# Editing a nanobody against a Chryseobacterium lipocalin

The target, a lipocalin family protein from Chryseobacterium: MIVGKWQPVSSTAEGVEANGKRTVNHSTLSRNDVMQFNADGSIIDSGQIYFSYSIDPDDKTLSLFGNTNDERKFEIVQLDKTTMKIVSRDNDQYHGEPFRITWTIVFKRK

The starting binder, a 114-residue nanobody: QVQLVESGGGLVQVGGSLRLSCVVSGSVSINFIMGWYRQAPGKRREMVADISSSDRIYYAGSVKGRFTISRDNAKKTSYLQMNNVKPEDTGVYYCRLVGNGKYWGQGTQVTVSS

In silico complex, binder last:
């Protein structure tokens, strides 16, 4: 059950270039950062980026929606009473060579 | 929120120099690909230069040898040094970031006058 208050405890972006080079960045997080998922599909987000969400029941996809119709899709890889782990994966190209971007966020229930 | 803020645009004479800066604010990493694009009136936005997280650098043929891209990861900033500018360099210059999202700046005008 995603409904409730969640505190992000890690946010990691990882890029892998065609030559195998990996770049990892860990976001700085504040203990005041919070994302509240309401049963009506709305979000109260301390970052004020996302205001609503949906879950595709068939494939465990979490969609977050912002003010400008921006949609960011995540796979829910873990969701239990205390922990939510979501992952966004993009395949992209850098001058004709493959480049992969993975963004992983781990939350703890507050 | 991630924001890209360009600065340093303006008027420059043919043959002159100008340095553009792009500062990334917010919690999103800037370390994967940073780039500069430009758009002249009536034309498509085109890549000017970009730099990858492994320091691979690409330039458009029209600017190679005249423009230099660099970055300062500590300041979350990329730079475009424009030397020996030509009238065809006139346009709006946009900063681009590819990280844990894809972002554009609002653009800064560069006008090359004779």
């Amino acid at each position: 059950m995603i409904v409730g208050k969640w505190q992000p405890v890690s946010s990691t972006a990882e890029g892998v270039e065609a030559n195998g080079k990996r770049t990892v960045n860990h976001s700085t997080l504040s203990r005041n950062d919070v994302m509240q998922f309401n049963a009506d599909g709305s979000i109260i987000d301390s970052g004020q980026i996302y205001f609503s969400y949906s879950i595709d029941p068939d494939d465990k996809t979490l969609s977050l929606f912002g003010n400008t119709n921006d949609e960011r899709k995540f796979e829910i890889v873990q969701l239990d009473k205390t922990t939510m782990k979501i992952v966004s994966r993009d395949n992209d190209q850098y001058h004709g060579e493959p480049f992969r971007i993975t963004w992983t966020i781990v939350f703890k229930r507050k | 929120q991630v924001q890209l803020v360009e600065s340093g645009g303006g008027l420059v004479q043919v043959g002159g120099s100008l340095r553009l800066s792009c500062v990334v604010s917010g919690s999103v990493s800037i370390n994967f690909i940073m780039g500069w694009y430009r758009q002249a009136p009536g034309k498509r936005r085109e890549m000017v230069a970009d730099i990858s997280s492994s320091d691979r650098i690409y330039y458009a043929g029209s600017v190679k040898g005249r423009f230099t891209i660099s970055r300062d990861n500590a300041k979350k900033t990329s730079y475009l040094q424009m030397n020996n500018v030509k009238p065809e360099d006139t346009g709006v210059y946009y900063c681009r970031l590819v990280g844990n999202g894809k972002y554009w700046g609002q653009g800064t005008q560069v006008t090359v006058s004779s």

The site lies mostly on the target's strands. The binder's CDR1 loop rests against target Ala13, Thr23 and Phe99, CDR2 meets Glu17, Tyr94 and His95, and CDR3 reaches Arg72, Asp92 and Trp103. Numbering runs sequentially along each chain, not by an antibody scheme.

Every structure and every effect on binding here comes from computation, not experiment. Each round edits the current lead, the best design so far, and its edits carry forward only if they improve on it.

## 1. S52I and K102D

Binder Ser52 hydrogen-bonds to target Glu17 and Tyr94, and binder Lys102 forms a salt bridge with target Asp92. Is S52I with K102D bad news for binding?

Yes, predicted binding is far worse, and no reliable pose emerges. Isoleucine lacks serine's hydroxyl, and aspartate would face another acid, so either edit could be responsible.

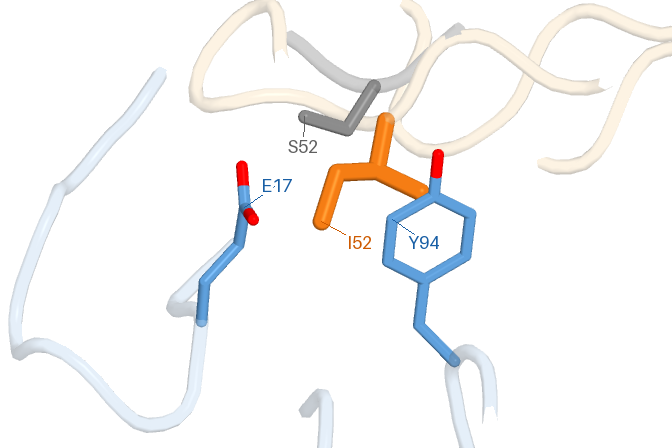
S52I, laid onto the earlier pose, with the old side chain gray, the new one orange, and target Glu17 and Tyr94 blue. These views use one predicted model apiece and draw its polar contacts as dashes; some don't hold up in repeat predictions, and the text doesn't count them.

## 2. F32Y and S53A

Binder Phe32 lies against target Ala13, Glu14, Gly15, Thr23 and Phe99, while binder Ser53 hydrogen-bonds to target Glu17 and Thr23. Do F32Y and S53A help or harm?

They harm predicted binding, leaving the placement uncertain. Burying a new hydroxyl or removing a bonded one may be the cost.

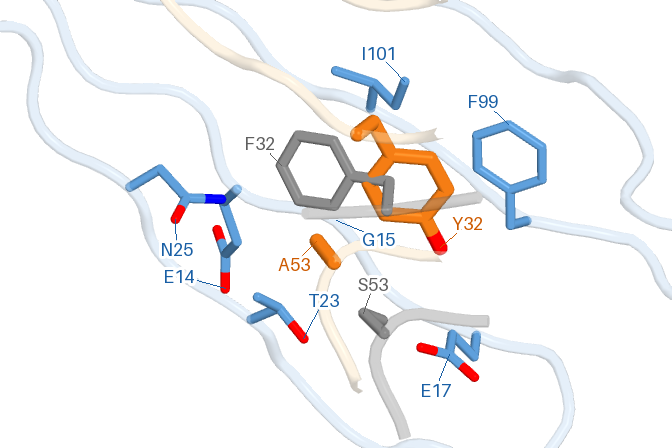
F32Y and S53A near target Glu17, Thr23 and Phe99.

## 3. F32L and S52L

How would you describe the impact of F32L and S52L, which replace the binder's ring beside target Phe99 and its serine bonded to target Glu17?

Negative, by the prediction. No clear pose is available to explain it, though leucine could crowd the space that serine occupies.

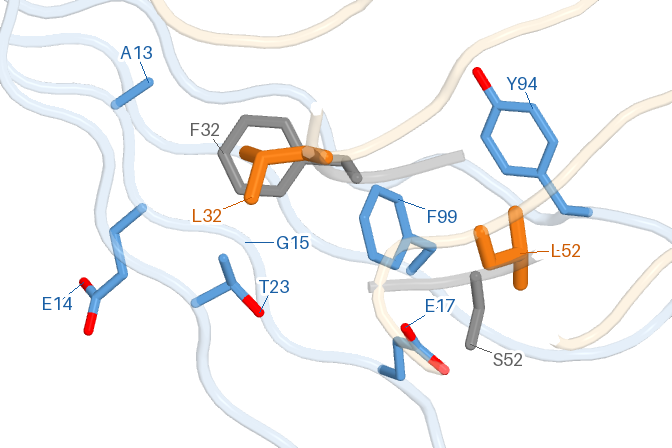
F32L and S52L with target Ala13, Glu17, Tyr94 and Phe99.

## 4. S52L and S54D

Binder Ser52 and Ser54 both hydrogen-bond to target Glu17, and Ser54 also touches target Lys21. Do S52L and S54D make the binder less effective?

Yes, it is predicted to be far less effective and cannot be placed reliably. The pair removes both hydroxyls and may push a negative charge toward target Glu17.

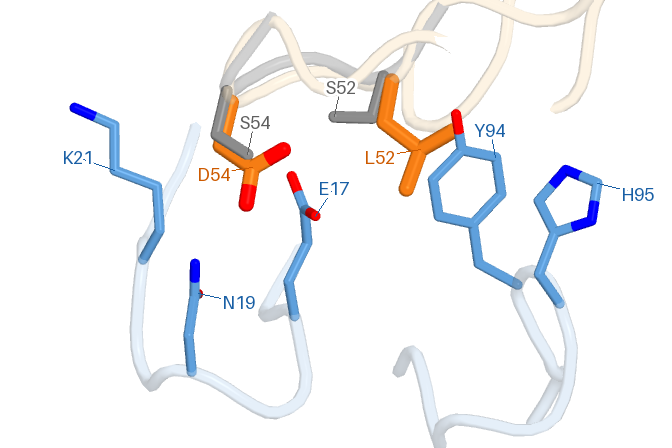
S52L and S54D, laid onto the earlier pose, near target Glu17, Lys21 and Tyr94.

## 5. I33L and N100Y

Binder Ile33 rests on target Tyr94 and Phe99. Binder Asn100 touches target Ala13 and Trp103 and has a backbone hydrogen bond to Arg72. How do I33L and N100Y change affinity?

They sharply lower predicted affinity, with no dependable pose. Altered branching or added bulk might spoil the fit against the target's aromatic rings.

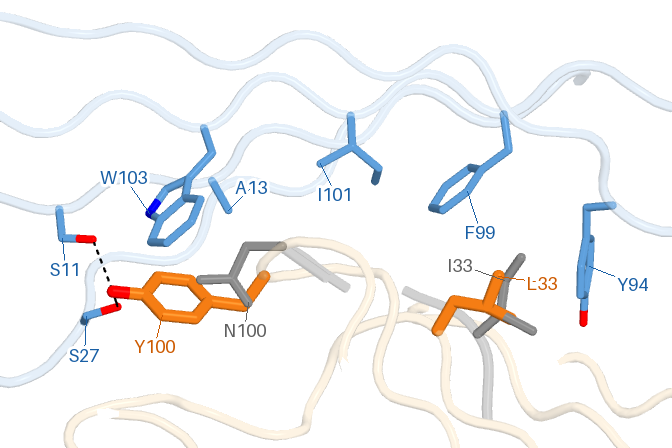
I33L and N100Y with target Tyr94, Phe99 and Trp103.

## 6. N100Q

Is N100Q, which lengthens the binder's amide beside target Ala13 and Trp103, deleterious?

No, it is predicted to be about neutral, so the current lead stays. Glutamine keeps the backbone bond to target Arg72 and the contact with Trp103, but leaves Ala13. There seems to be room for an extra methylene.

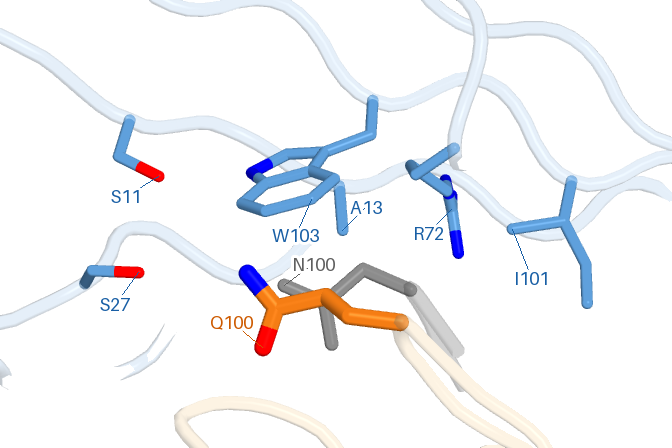
N100Q with target Ala13, Arg72 and Trp103.

## 7. Y58N and V98Y

Binder Tyr58 leans on target Tyr94 and His95, while binder Val98 only grazes target Asp92 and Ile101. May I ask whether Y58N with V98Y is bad news?

Yes, modelled binding worsens and the pose becomes uncertain. One ring is removed and another added, and their effects cannot be separated here.

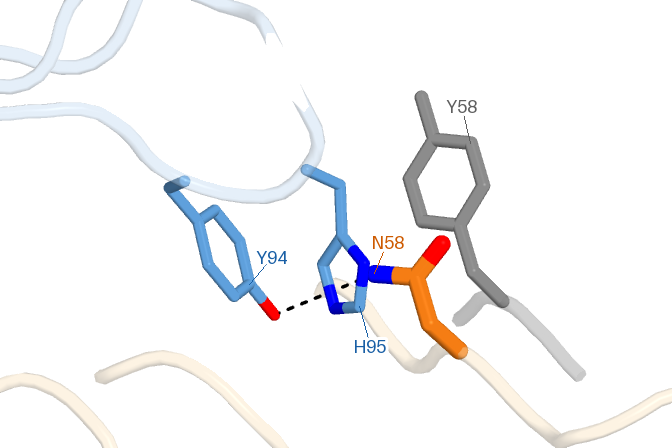
Y58N beside target Tyr94 and His95.

## 8. K102L

Binder Lys102 pairs with target Asp92. Plainly, does K102L help or harm?

It harms computed binding, and no convincing pose remains. This lone edit suggests that the salt bridge matters, since leucine offers nothing to a carboxylate.

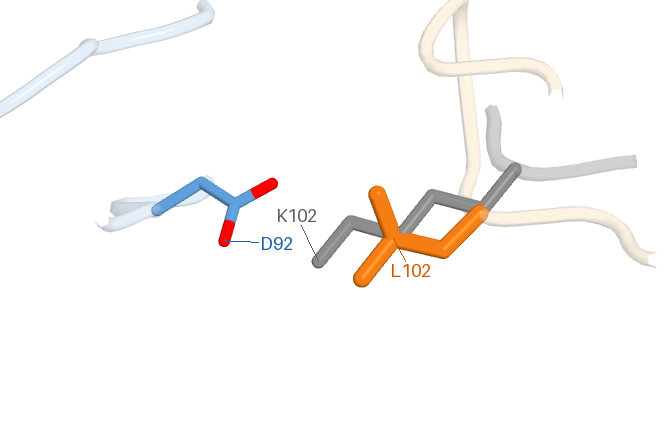
K102L beside target Asp92.

## 9. N100Y

What is the impact of N100Y alone, where the binder's asparagine meets target Ala13, Arg72 and Trp103?

The predicted impact is negative, and the new contacts are uncertain. Since glutamine is tolerated, the trouble may be tyrosine's rigid bulk or the loss of the amide.

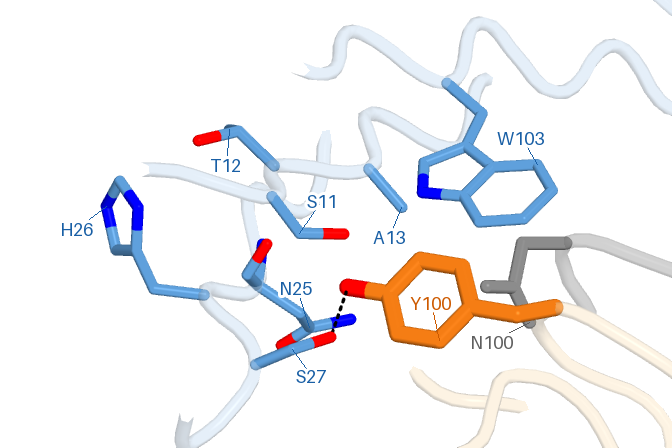
N100Y near target Ala13, Asn25 and Trp103.

## 10. D50Q

Binder Asp50 sits against target Tyr94 and His95, hydrogen-bonding to both. Does D50Q render the binder less effective?

Yes, it is expected to bind less well, and its position is poorly defined. A short, charged acceptor may suit these polar rings better than a longer, neutral amide.

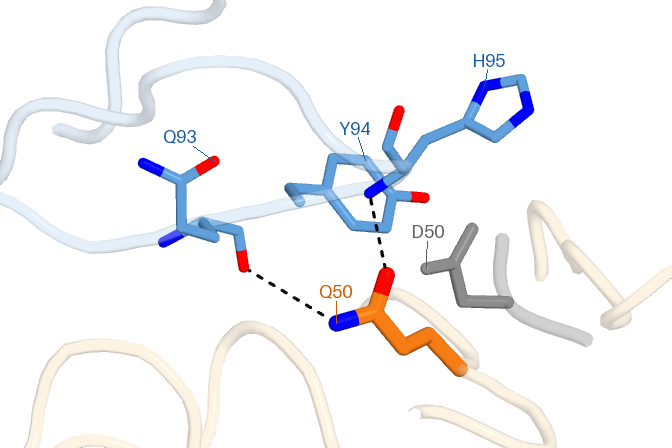
D50Q with target Gln93, Tyr94 and His95.

## 11. Y58H and N100Y

Binder Tyr58 contacts target Tyr94 and His95, and binder Asn100 contacts target Trp103. How do Y58H and N100Y change affinity?

They lower predicted affinity and give no trustworthy pose. N100Y is unfavorable by itself, so this says little about histidine.

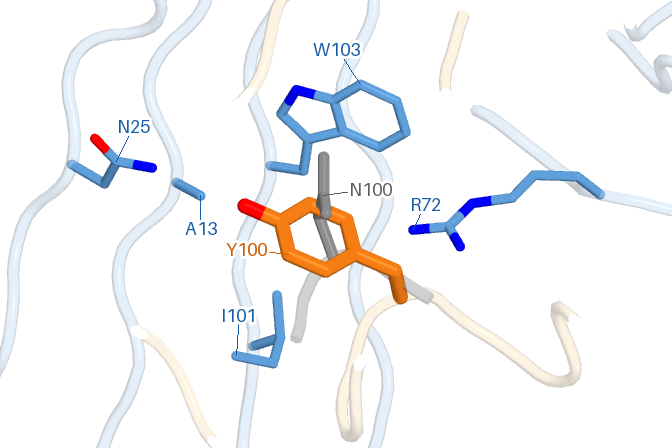
N100Y with target Ala13, Arg72 and Trp103.

## 12. N31Y and S53E

Binder Asn31 has no consistent partner, whereas binder Ser53 bonds to target Glu17 and Thr23. Are N31Y and S53E deleterious?

Yes, together they are predicted to be deleterious. The placement is unclear, but repulsion between the new glutamate and target Glu17 is plausible.

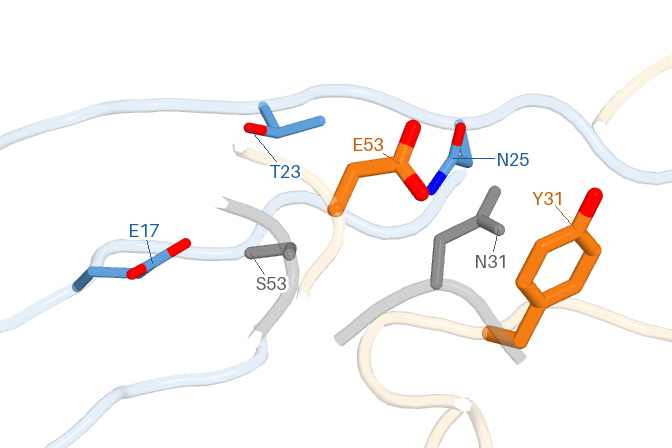
N31Y and S53E near target Glu17, Thr23 and Asn25.

## 13. I33L and S54R

Binder Ile33 touches target Tyr94 and Phe99, and binder Ser54 contacts target Glu17 and Lys21. Is I33L with S54R bad news?

Yes, computed binding falls steeply, without a reliable pose. Arginine might be too large or too near target Lys21. I33L also features in the large loss of round 5, though neither round isolates it.

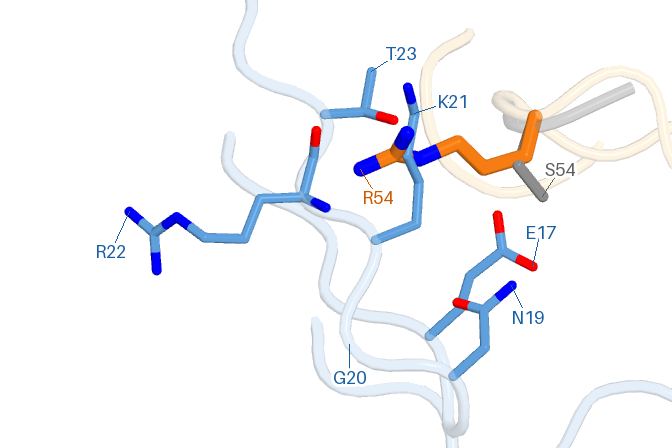
S54R, laid onto the earlier pose, near target Glu17, Lys21 and Arg22.

## 14. F32L and Y58N

Binder Phe32 covers the patch around target Ala13, Thr23 and Phe99, and binder Tyr58 lies on target Tyr94 and His95. Do F32L and Y58N help or harm?

They help predicted binding, and this variant becomes the current lead. Leu32 leaves target Gly15 but adds Val24 and Ile101, while Asn58 hydrogen-bonds to target Tyr94 and still touches His95.

The pose also shifts. Binder Val28 and Ile30 reach target Trp103, binder Asn31 gains a backbone bond to target Asn25, and binder Ser52 lets go of target Glu17 and Tyr94. Smaller side chains may let CDR1 settle closer to the strands. Each edit fares worse with another partner, in rounds 3 and 7, so neither earns the credit alone.

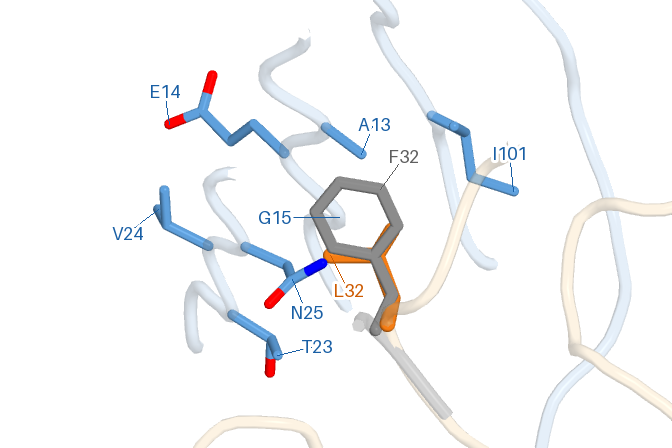
F32L, with the earlier binder laid onto the variant's pose, near target Ala13, Thr23, Val24 and Ile101.

## 15. S29E and L32F

Binder Ser29 now has a backbone bond to target Ser27, and binder Leu32 nestles by target Val24 and Ile101. How would you describe the impact of S29E and L32F?

Strongly negative in the prediction, with no settled pose. The restored ring may not suit the shifted arrangement, but the added charge could equally be at fault.

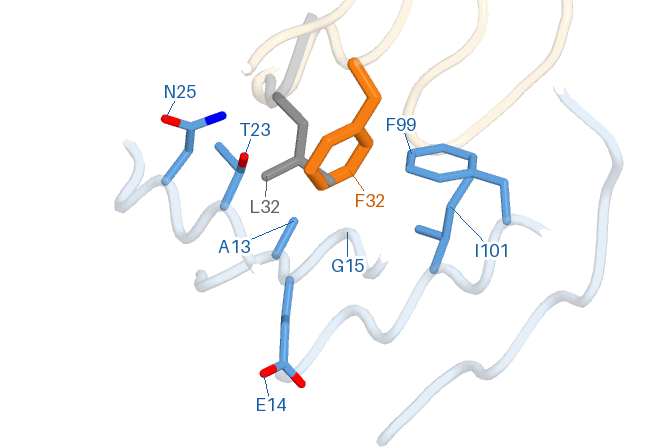
L32F with target Ala13, Thr23, Phe99 and Ile101.

## 16. I30M and R96H

Binder Ile30 rests on target Ala13 and Trp103, and binder Arg96 forms a salt bridge with target Asp92. Do I30M and R96H make the binder less effective?

Yes, modelled binding is far weaker, and the contacts are unresolved. Histidine, shorter and mostly uncharged, probably forfeits the salt bridge, and methionine may fit poorly too.

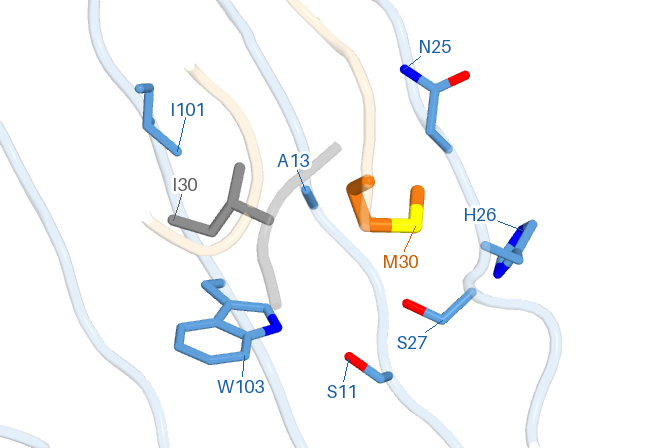
I30M near target Ala13, Ile101 and Trp103.

## 17. N31S and N58Y

Binder Asn31 has a backbone bond to target Asn25, and binder Asn58 bonds to target Tyr94. How do N31S and N58Y change affinity?

They lower expected affinity and leave the pose in doubt. Tyrosine may be unable to reproduce the amide's hydrogen bond, or serine may alter the shape of CDR1.

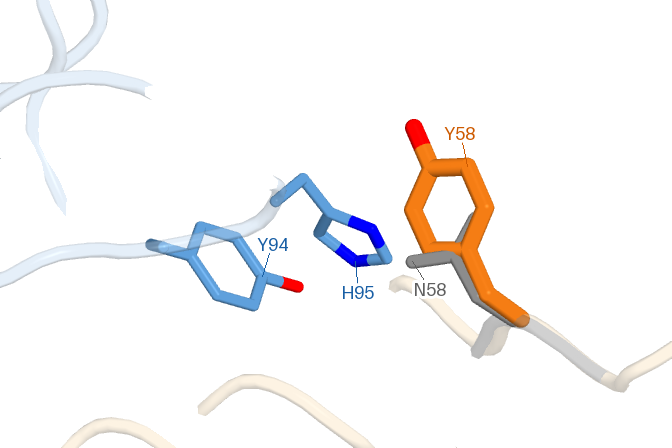
N58Y, laid onto the earlier pose, beside target Tyr94 and His95.

## 18. S54D and N100Q

In the current lead, binder Ser54 has no steady partner, and binder Asn100 only brushes target Arg72 and Asp92. Are S54D and N100Q deleterious?

No, the pair is predicted to be advantageous, and both join the current lead. Asp54 lightly touches target Arg22 and Thr23, and Gln100 grazes target Arg72 and Trp103. Such faint contacts do not explain the gain. Unlike in round 4, S52L is absent and the replaced Ser54 no longer bonds to target Glu17, which may make an acid acceptable.

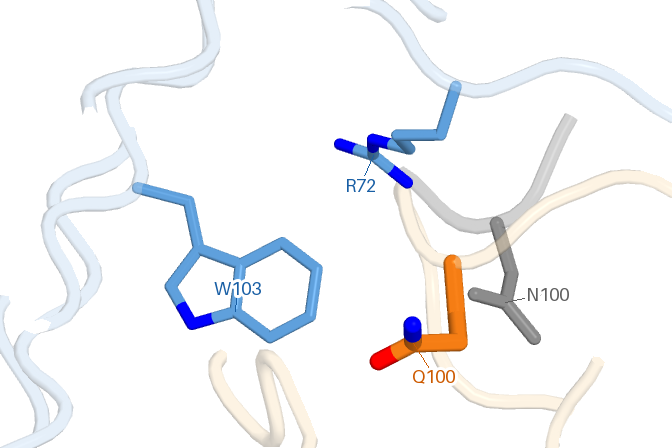
N100Q beside target Arg72 and Trp103.

## 19. I30V

Binder Ile30 lies against target Ala13, Ile101 and Trp103. Is I30V bad news for binding?

No, it is good news for predicted binding, and the edit is kept. Val30 contacts target Ser11, Thr12, Ala13, Asn25, His26 and Ser27. Backbone bonds appear from binder Ser27 to target Ser27 and from binder Val28 to target Ser11, and binder Asp54 gains a salt bridge with target Lys21.

Meanwhile, binder Asp50 loses target Tyr94, and binder Gly99 loses its backbone bond to target Arg72. Trimming one carbon may let CDR1 lie closer along the strands, outweighing those losses.

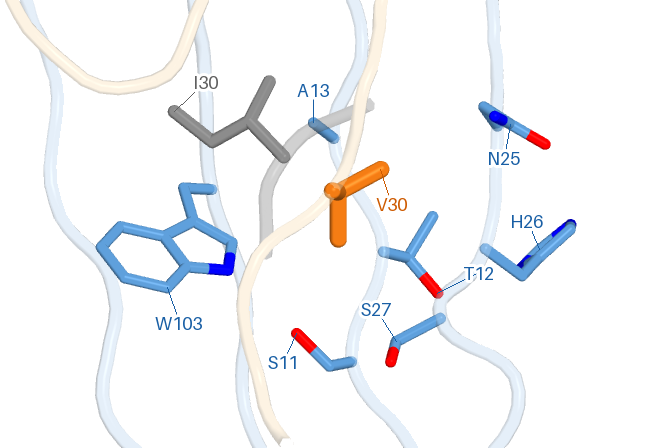
I30V with target Ser11, Ala13, Asn25, Ser27 and Trp103.

## What does this target want from a binder?

The best design carries I30V, F32L, S54D, Y58N and N100Q. Its predicted binding is far better than the starting design's, though the modelled interface is only moderately certain.

Its sequence: QVQLVESGGGLVQVGGSLRLSCVVSGSVSVNLIMGWYRQAPGKRREMVADISSDDRINYAGSVKGRFTISRDNAKKTSYLQMNNVKPEDTGVYYCRLVGQGKYWGQGTQVTVSS

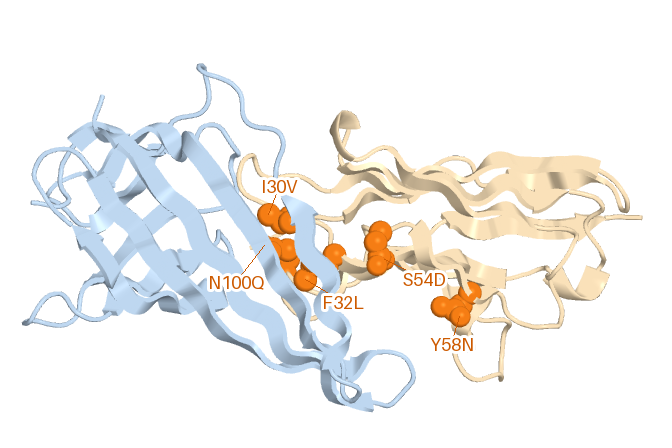
The whole final complex, with the target pale blue, the binder pale orange and the side chains that differ from the start as orange spheres.

The predictions favor a CDR1 that lies along the target's strands, making backbone hydrogen bonds to target Ser11, Asn25 and Ser27 and presenting compact hydrophobic side chains. Valine at binder position 30 has the clearest support, because its gain comes from a lone edit. Binder Leu32 and Ile33 cover target Phe99, and binder Val28 meets target Trp103.

Around that core, they favor polar partners. In CDR2, binder Asp50 and Asn58 bond to target His95 and Tyr94 respectively, while binder Asp54 and Arg56 pair with target Lys21 and Glu17. In CDR3, they favor keeping positive Arg96 and Lys102 near target Asp92, with an amide at binder position 100.

In the starting pose, they disfavor tyrosine at binder position 100, glutamine at 50 and leucine at 102. Bulky hydrophobic residues at 52, leucine at 33 and replacements for Ser53 also look risky, though that evidence comes only from paired edits. Because a shift in pose changes a residue's neighbors, an edit that loses in one setting can still belong to a better design in another.